Side-chain choices for a minibinder against a TY-Chap domain

The site on the TY-Chap central domain-containing protein from Intrasporangiaceae mixes two kinds of chemistry. Greasy side chains from helices and loops lie among exposed backbone groups, amides and charges, so a binder has to cover the nonpolar surface without stranding polar atoms that would otherwise bond to water. The binder here is a helical minibinder of 94 residues. All structures and binding effects described below are computed predictions, not measurements.

Target sequence: MSDPTALPNFTPSTGGPAQGGDDAPAEAPLRDRVNEALTELGVESRIDDDGDVAFAFEDQQLFVRCADDESNVLRVFGQWSLEDPVPADELERLKISNDVNVAFNLVKAAVANDTLLVTSEHILPRGADVRGLLGIAVPLVIQGVQLWHQRATGQVPGMQPGEGEPGADAAAPAPGEGELPR

Starting binder sequence: MRELVPIDGDDADDADLTEEDRRHIDVLVRIYARAVVESDELLDAVERHYESVVALYRGSGGYDAEHRRMMRGQAAFWKRLARRLYEVKERAAR

Predicted complex (target, then binder):
Amino acid sequence: MSDPTALPNFTPSTGGPAQGGDDAPAEAPLRDRVNEALTELGVESRIDDDGDVAFAFEDQQLFVRCADDESNVLRVFGQWSLEDPVPADELERLKISNDVNVAFNLVKAAVANDTLLVTSEHILPRGADVRGLLGIAVPLVIQGVQLWHQRATGQVPGMQPGEGEPGADAAAPAPGEGELPR
Amino acid sequence: MRELVPIDGDDADDADLTEEDRRHIDVLVRIYARAVVESDELLDAVERHYESVVALYRGSGGYDAEHRRMMRGQAAFWKRLARRLYEVKERAAR
Repeated sequence: MSDPTALPNFTPSTGGPAQGGDDAPAEAPLRDRVNEALTELGVESRIDDDGDVAFAFEDQQLFVRCADDESNVLRVFGQWSLEDPVPADELERLKISNDVNVAFNLVKAAVANDTLLVTSEHILPRGADVRGLLGIAVPLVIQGVQLWHQRATGQVPGMQPGEGEPGADAAAPAPGEGELPR
Repeated sequence: MRELVPIDGDDADDADLTEEDRRHIDVLVRIYARAVVESDELLDAVERHYESVVALYRGSGGYDAEHRRMMRGQAAFWKRLARRLYEVKERAAR
């Protein structure tokens, strides 16, 4: 007689109860340093209900998630809903995401459930230059989503990149040439 | 520092780095300089990441030339960062 409802539910912990570093002390220093750094960069921010530092940059809603464990990972990211004229085909969306991932050293694009995530994730040692890091990561997330959208909408390298948009990146990629913008 | 795996059988690195890459490497070196002096863990992690990027580039034979060039550029970026951090660690240890 087998019992199909007997599932492993919970693994007992054998580790010590060293649960220091809960949300209080780790959250306040790094999150506060991020808020200060954004203010120094001229960016207004707030803490949202998930505990992320929320801010707008170039008309995009972005977030900084500060890890509250020993990983010391800082994540700068944004999320976008995918709608027409972006391709609906899952394989095409994955190919576009791969284009972004190979083009950037410090950016990752992922797609799931009609949502695009673009993120820049960093290990942040004690005393690190948070302002310097955000000064790199925030523009890179924006550049990542811009490339993703440019590839998704069929920009043709070699066409005049200024068709109604002066001052944008001039290095538009060509389809079928295999070159990606920087 | 362990000897880093060559990207493509040679050790060229400047031809694969953009000006933006160099600026980002400078900032990252500043961010990580104290940590690499205080412990081997960060430099080891950067070296392991470089090795993983090289492995991805070496496994990319089915991709077109532009994708492979971009993957090579990523390997060069992490190689240069690892070398820069090693130099910081060595200078401090002298």

At the outset, the binder's first helix runs along target Ile136, Leu133 and Pro125, while its third helix covers the target stretch from Asp99 to Leu106. Each mutant is compared with the working design, meaning the best sequence so far, and every substitution is in the binder.

With p.Tyr32Phe, in the first helix, predicted binding is weaker. Tyr32 rests on target Pro125 and hydrogen-bonds to the backbone of target Ile123, in a strand. Phenylalanine keeps the proline contact but has no hydroxyl to make that bond, which probably explains the loss.

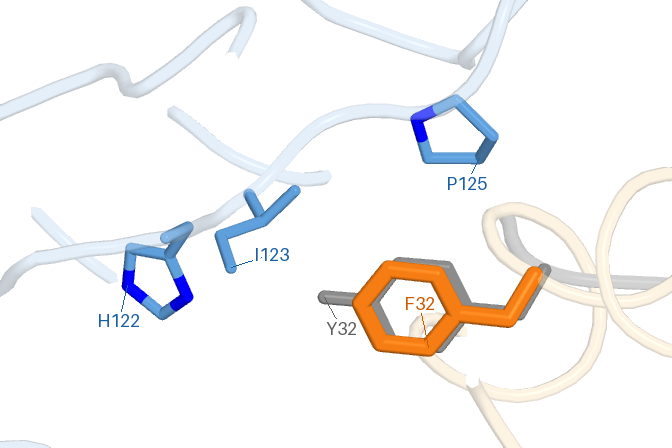
The p.Tyr32Phe substitution near target His122, Ile123 and Pro125, with the old side chain gray, the new one orange and target residues blue. Dashes in these pictures mark polar contacts in a single prediction; only those that persist from model to model count as bonds in the text.

The substitution p.Arg30Val leaves predicted affinity essentially unchanged. Arg30, also in the first helix, forms a salt bridge with target Asp129, whereas valine makes no lasting contact. The ion pair seems to be worth little, as is common when water competes for both charges. Arginine stays.

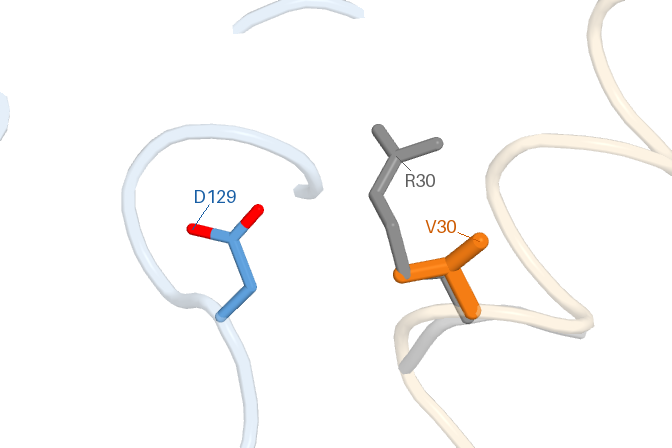
The p.Arg30Val substitution beside target Asp129.

In the third helix, p.Phe77Leu is predicted to destabilize the complex severely. Phe77 lies against Asn105 and Leu106 in a target loop. The mutant cannot be placed on the target reliably, so its contacts are unknown, but the result suggests that a smaller aliphatic group cannot stand in for the broad, flat ring.

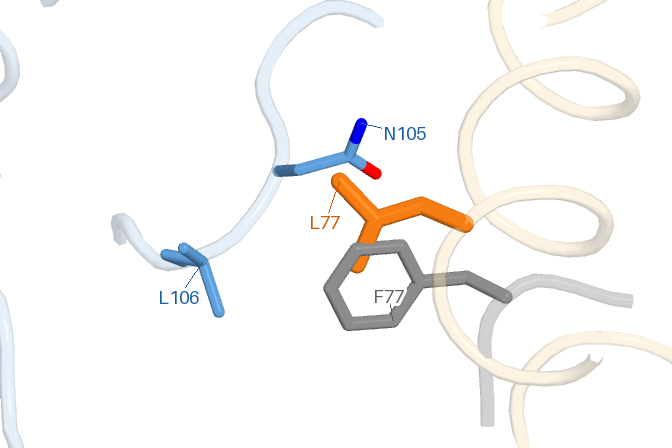
The p.Phe77Leu substitution with target Asn105 and Leu106.

Predicted binding is about the same after p.Asp64Ser. Neither side chain at this binder loop position engages the target consistently, so removing the charge has no evident partner to affect. The working design keeps aspartate.

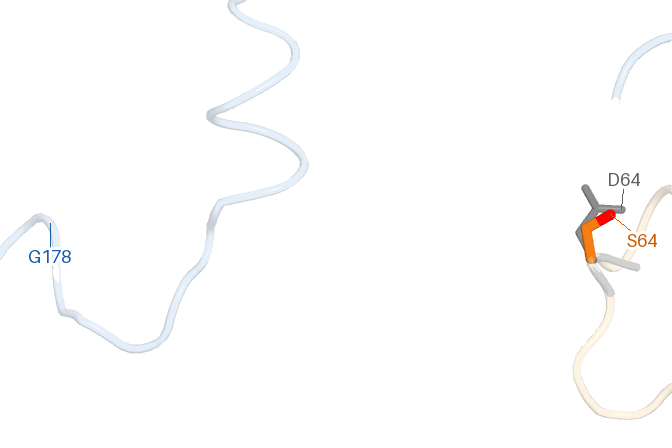
The p.Asp64Ser substitution, with target Gly178 drawn.

The p.Val37Ile mutant is expected to bind much as the working design does. The substitution adds one carbon to a first-helix residue that has no persistent target contact before or after, and it is not kept.

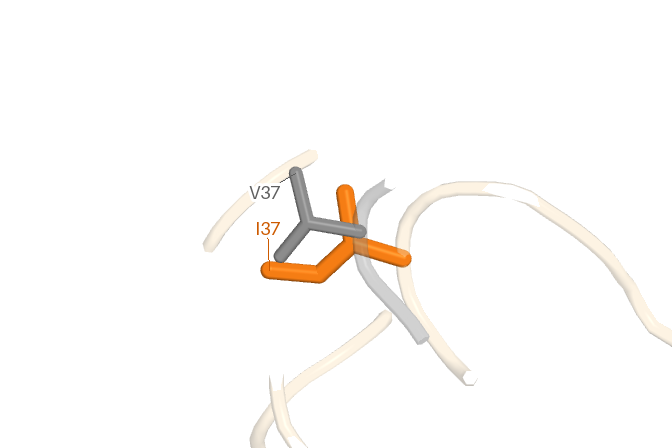
The p.Val37Ile substitution, with no target residue near enough to draw.

With p.Leu42Val, in the second helix, predicted affinity increases. Neither leucine nor valine makes a stable contact with the target here, so the contacts do not explain the gain. An adjustment in how the binder's own helices pack is possible, but that is a guess. Val42 enters the working design.

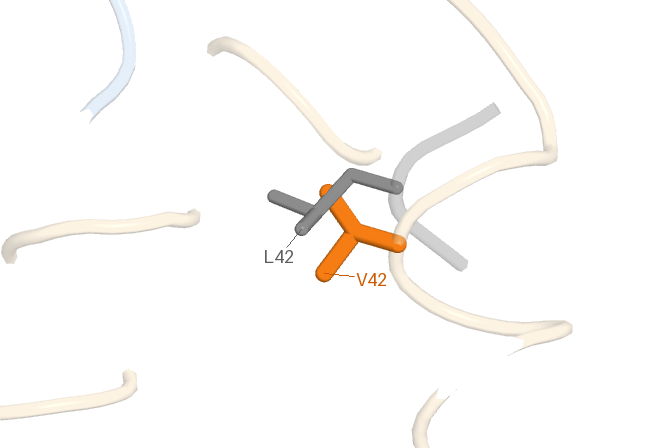
The p.Leu42Val substitution, with no target residue within drawing range.

Back in the first helix, p.Leu28Tyr makes predicted binding much weaker. Leu28 packs against target Leu106. Tyrosine retains that contact and also reaches target His122, Leu133 and Ile136, while binder Trp78 picks up target Asn105. Touching more residues need not mean fitting better: the ring may crowd this largely nonpolar patch, or bury its hydroxyl without a partner.

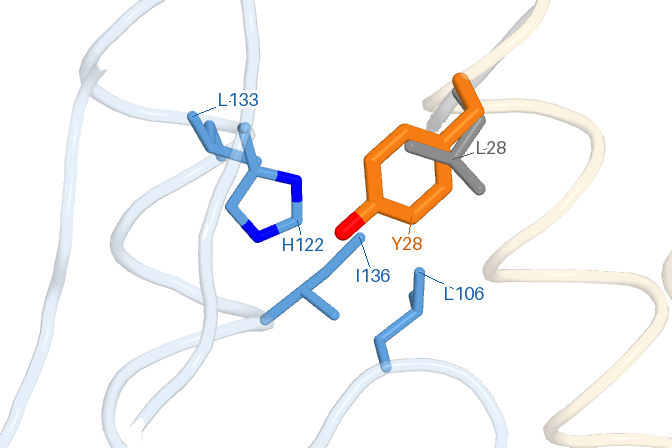
The p.Leu28Tyr substitution among target Leu106, His122, Leu133 and Ile136.

The p.Glu20Gln mutant is expected to be a stronger binder. Glu20, near the start of the first helix, only grazes target Gln143, and glutamine brushes both Gln143 and Leu140 on the same target helix. Such light contacts are thin evidence, but a neutral amide should be easier than a carboxylate to place beside a leucine, and it can both donate and accept hydrogen bonds. Gln20 is carried forward alongside Val42.

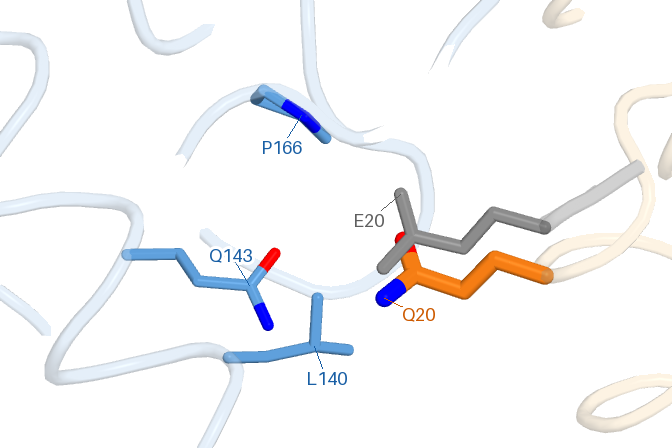
The p.Glu20Gln substitution near target Leu140, Gln143 and Pro166.

At the same position, p.Gln20Leu sharply decreases predicted affinity. The glancing contacts with target Leu140 and Gln143 disappear, and leucine finds no replacement. Taken together, the three residues suggest a preference for a polar but uncharged side chain, although the drop is larger than these faint contacts would explain.

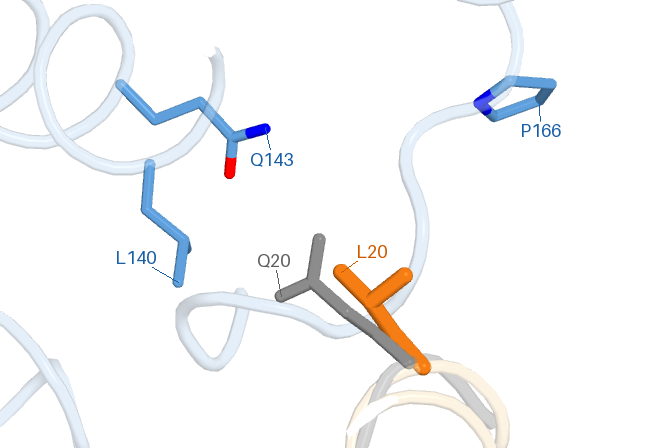
The p.Gln20Leu substitution near target Leu140, Gln143 and Pro166.

In the third helix, p.Gln74Asn is predicted to destabilize the complex. Gln74 hydrogen-bonds to the backbone of target Asn101, Val102 and Phe104, where a helix gives way to a loop, and packs against Asn105. Asparagine, one methylene shorter, bonds instead to the backbone of Val102 and Ala103 and to Asn105, and rests on Phe104 and Asn105.

The whole binder shifts as well. Its Tyr63 gains contacts with target Asn98 and Val102, and its His67 moves its hydrogen bond to the backbone of target Asp99. Meanwhile, binder Asp21 loses its bond to target Asn105, and binder Met70 comes off target Val102. The shorter amide apparently finds partners only at a cost to the rest of the interface.

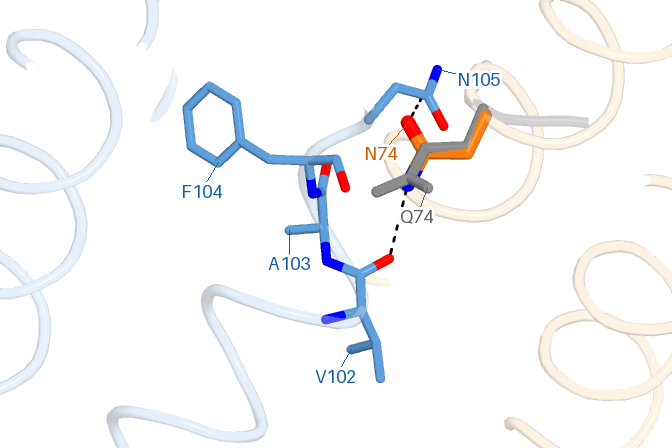
The p.Gln74Asn substitution with target Val102, Ala103, Phe104 and Asn105, the old binder laid onto the new pose.

Predicted affinity hardly moves with p.Arg23Gln. Although this position is in the first helix, neither residue holds a contact with the target, and its positive charge appears dispensable. The working design retains Arg23.

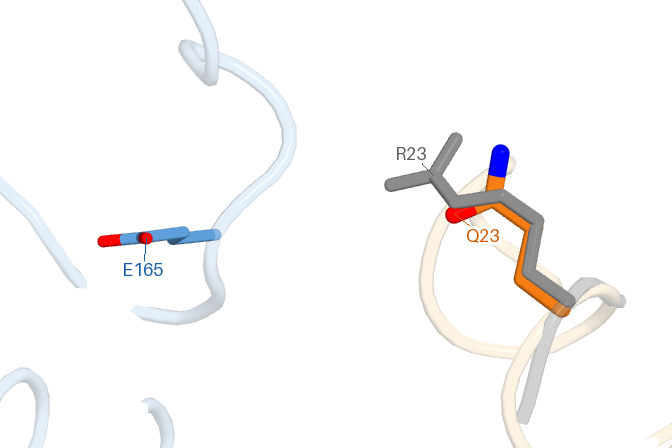
The p.Arg23Gln substitution, with target Glu165 drawn.

The p.Gln74Leu mutant is expected to be a far weaker binder. Leucine still lies against target Asn105, but its side chain can make none of glutamine's three backbone hydrogen bonds. Binder Trp78 gains a bond to Asn105 while binder Asp21 loses one, and binder Met71 and Phe77 lose their packing on target Val102 and Leu106, respectively. Read with the asparagine result, this suggests that the site needs an amide and needs it at glutamine's reach.

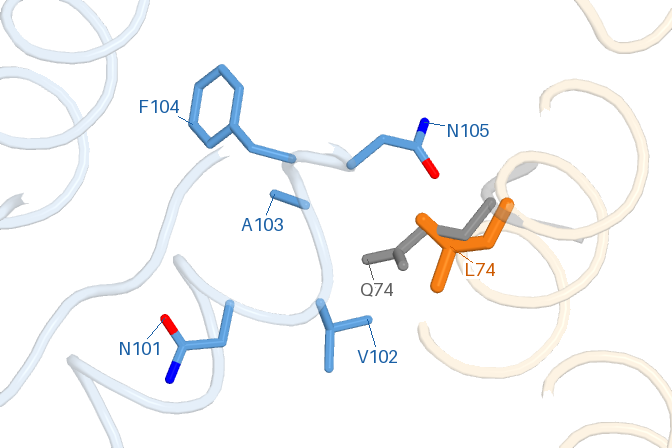
The p.Gln74Leu substitution beside target Asn101, Val102, Ala103, Phe104 and Asn105.

Predicted binding is weaker with p.Tyr32Trp. The indole spreads over target Ile123, Leu124 and Pro125, but tyrosine's hydrogen bond to the Ile123 backbone is gone, and binder Ala35 loses its contact with Pro125. Phenylalanine and tryptophan both give up the same bond, so the placement of the hydroxyl seems to matter more than aromatic area.

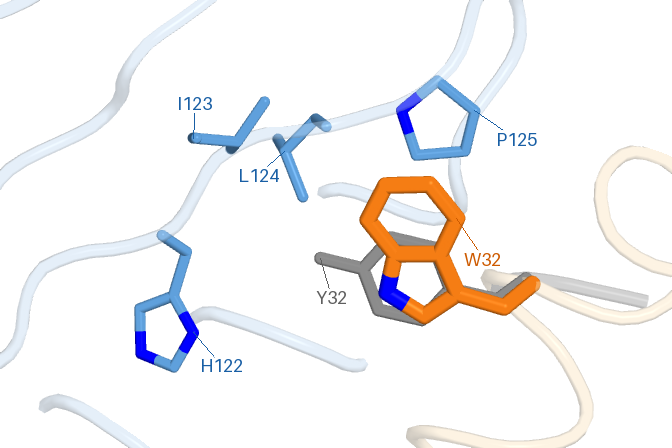
The p.Tyr32Trp substitution with target His122, Ile123, Leu124 and Pro125.

After p.Phe77Asn, predicted affinity decreases steeply. Where the ring covers target Asn105 and Leu106, asparagine merely skims Asn105. Binder His67 gains contacts with target Asp99 and Arg151, but the first helix loses three: Asp21 with target Asn105, Leu28 with target Leu106, and Ala35 with target Pro125. Since both smaller replacements fare badly, the ring may help seat the two helices together on the target.

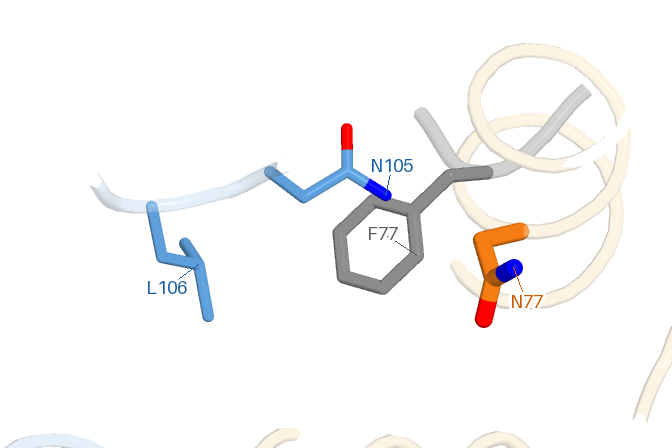
The p.Phe77Asn substitution with target Asn105 and Leu106.

In the first helix, p.Ala35Lys is predicted to destabilize the complex greatly. Alanine's methyl group sits against target Pro125, whereas lysine keeps no regular contact. The binder moves, and its Asp21, His24 and Phe77 lose their contacts with target Asn105, Leu140 and Leu106, respectively. A long, charged side chain probably cannot be accommodated where the helix passes so close to the proline.

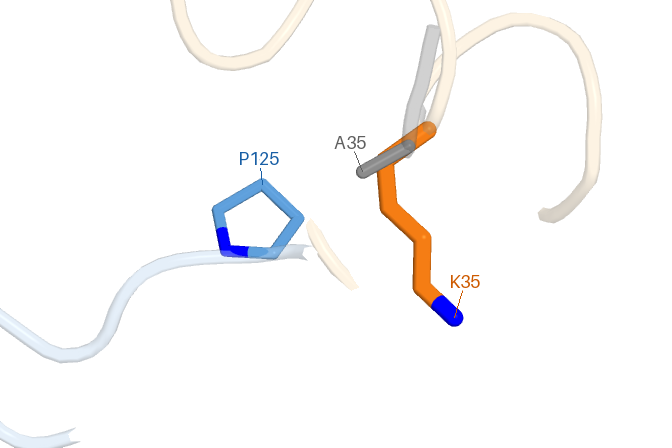
The p.Ala35Lys substitution beside target Pro125.

One helical turn away, p.Ile31Ala makes predicted binding stronger. In the working design, Ile31 packs on target Pro125 and Leu133. Alanine keeps the Leu133 contact, and as the binder shifts, its backbone forms a hydrogen bond with the backbone of target Asp129. Binder Tyr32 now also packs against target Ala128 and Leu133, and binder Val42 reaches Pro125. The likely reading is that the branched isoleucine holds the helix off the target loop, and trimming it allows a closer fit. Ala31 joins the working design.

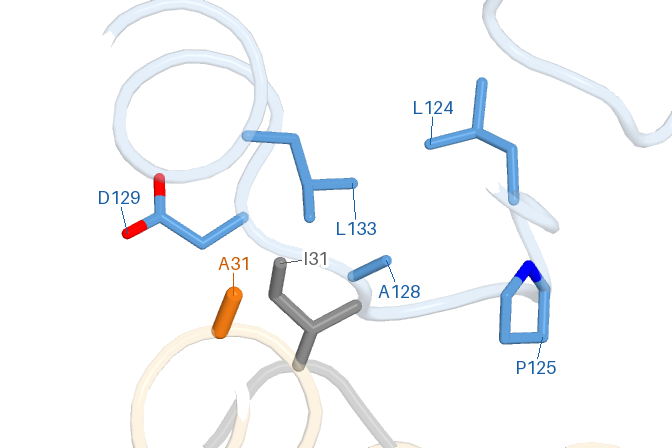
The p.Ile31Ala substitution among target Leu124, Pro125, Ala128, Asp129 and Leu133.

With p.Glu38Arg, there is no appreciable change in predicted binding. Glu38, at the end of the first helix, makes only fleeting contact with target Arg126. The substitution brings two positive charges close together, while binder Ala45 gains packing on target Ile123. These effects may offset each other, or both may be small. Glutamate remains.

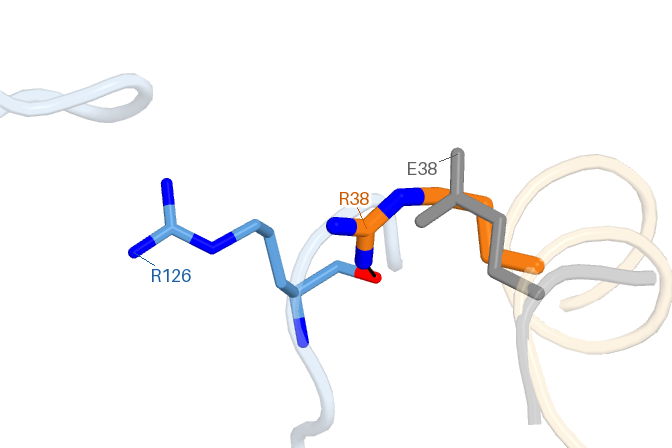
The p.Glu38Arg substitution beside target Arg126.

The best design overall carries p.Glu20Gln, p.Ile31Ala and p.Leu42Val, and it is expected to be a much stronger binder than the starting sequence. In its confidently modelled interface, binder Gln20 hydrogen-bonds to target Gln143, binder Leu28 packs on target Ile136, and binder Glu66 forms a salt bridge with target Arg151.

Final binder sequence: MRELVPIDGDDADDADLTEQDRRHIDVLVRAYARAVVESDEVLDAVERHYESVVALYRGSGGYDAEHRRMMRGQAAFWKRLARRLYEVKERAAR

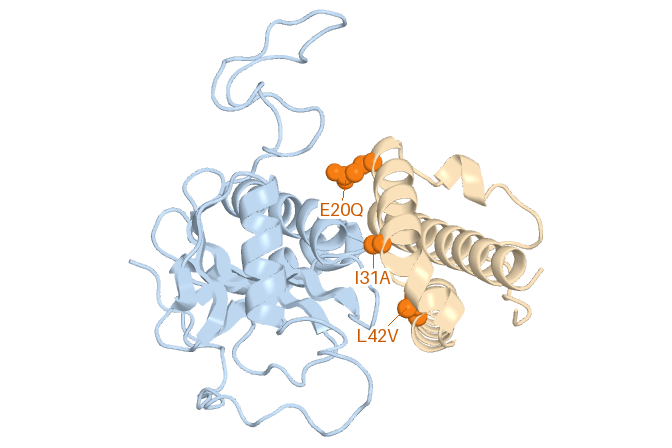
The whole final complex, with the target pale blue, the binder pale orange and the side chains that differ from the start as orange spheres.

For this target, the predictions favor a few precisely fitted side chains on the binder. They call for glutamine at 74 and tyrosine at 32 to bond with exposed target backbone, and for the phenylalanine ring at 77 over target Asn105 and Leu106. Positions 31 and 35 do best as alanine, close to the target loop containing Pro125. Position 28 prefers leucine to tyrosine, position 20 a neutral amide, and position 42 valine to leucine. Binder Asp21, His24, Val27, His67, Met70, Met71 and Trp78 complete the modelled interface, though none has been varied.

The predictions argue against shortening or removing the amide at 74, dropping the hydroxyl at 32, shrinking 77, adding bulk at 28, 31 or 35, and putting leucine at 20. They are largely indifferent to the substitutions tried at 23, 30, 37, 38 and 64. On this surface they favor a close fit and well-placed hydrogen bonds to the backbone over extra bulk or peripheral charge pairing.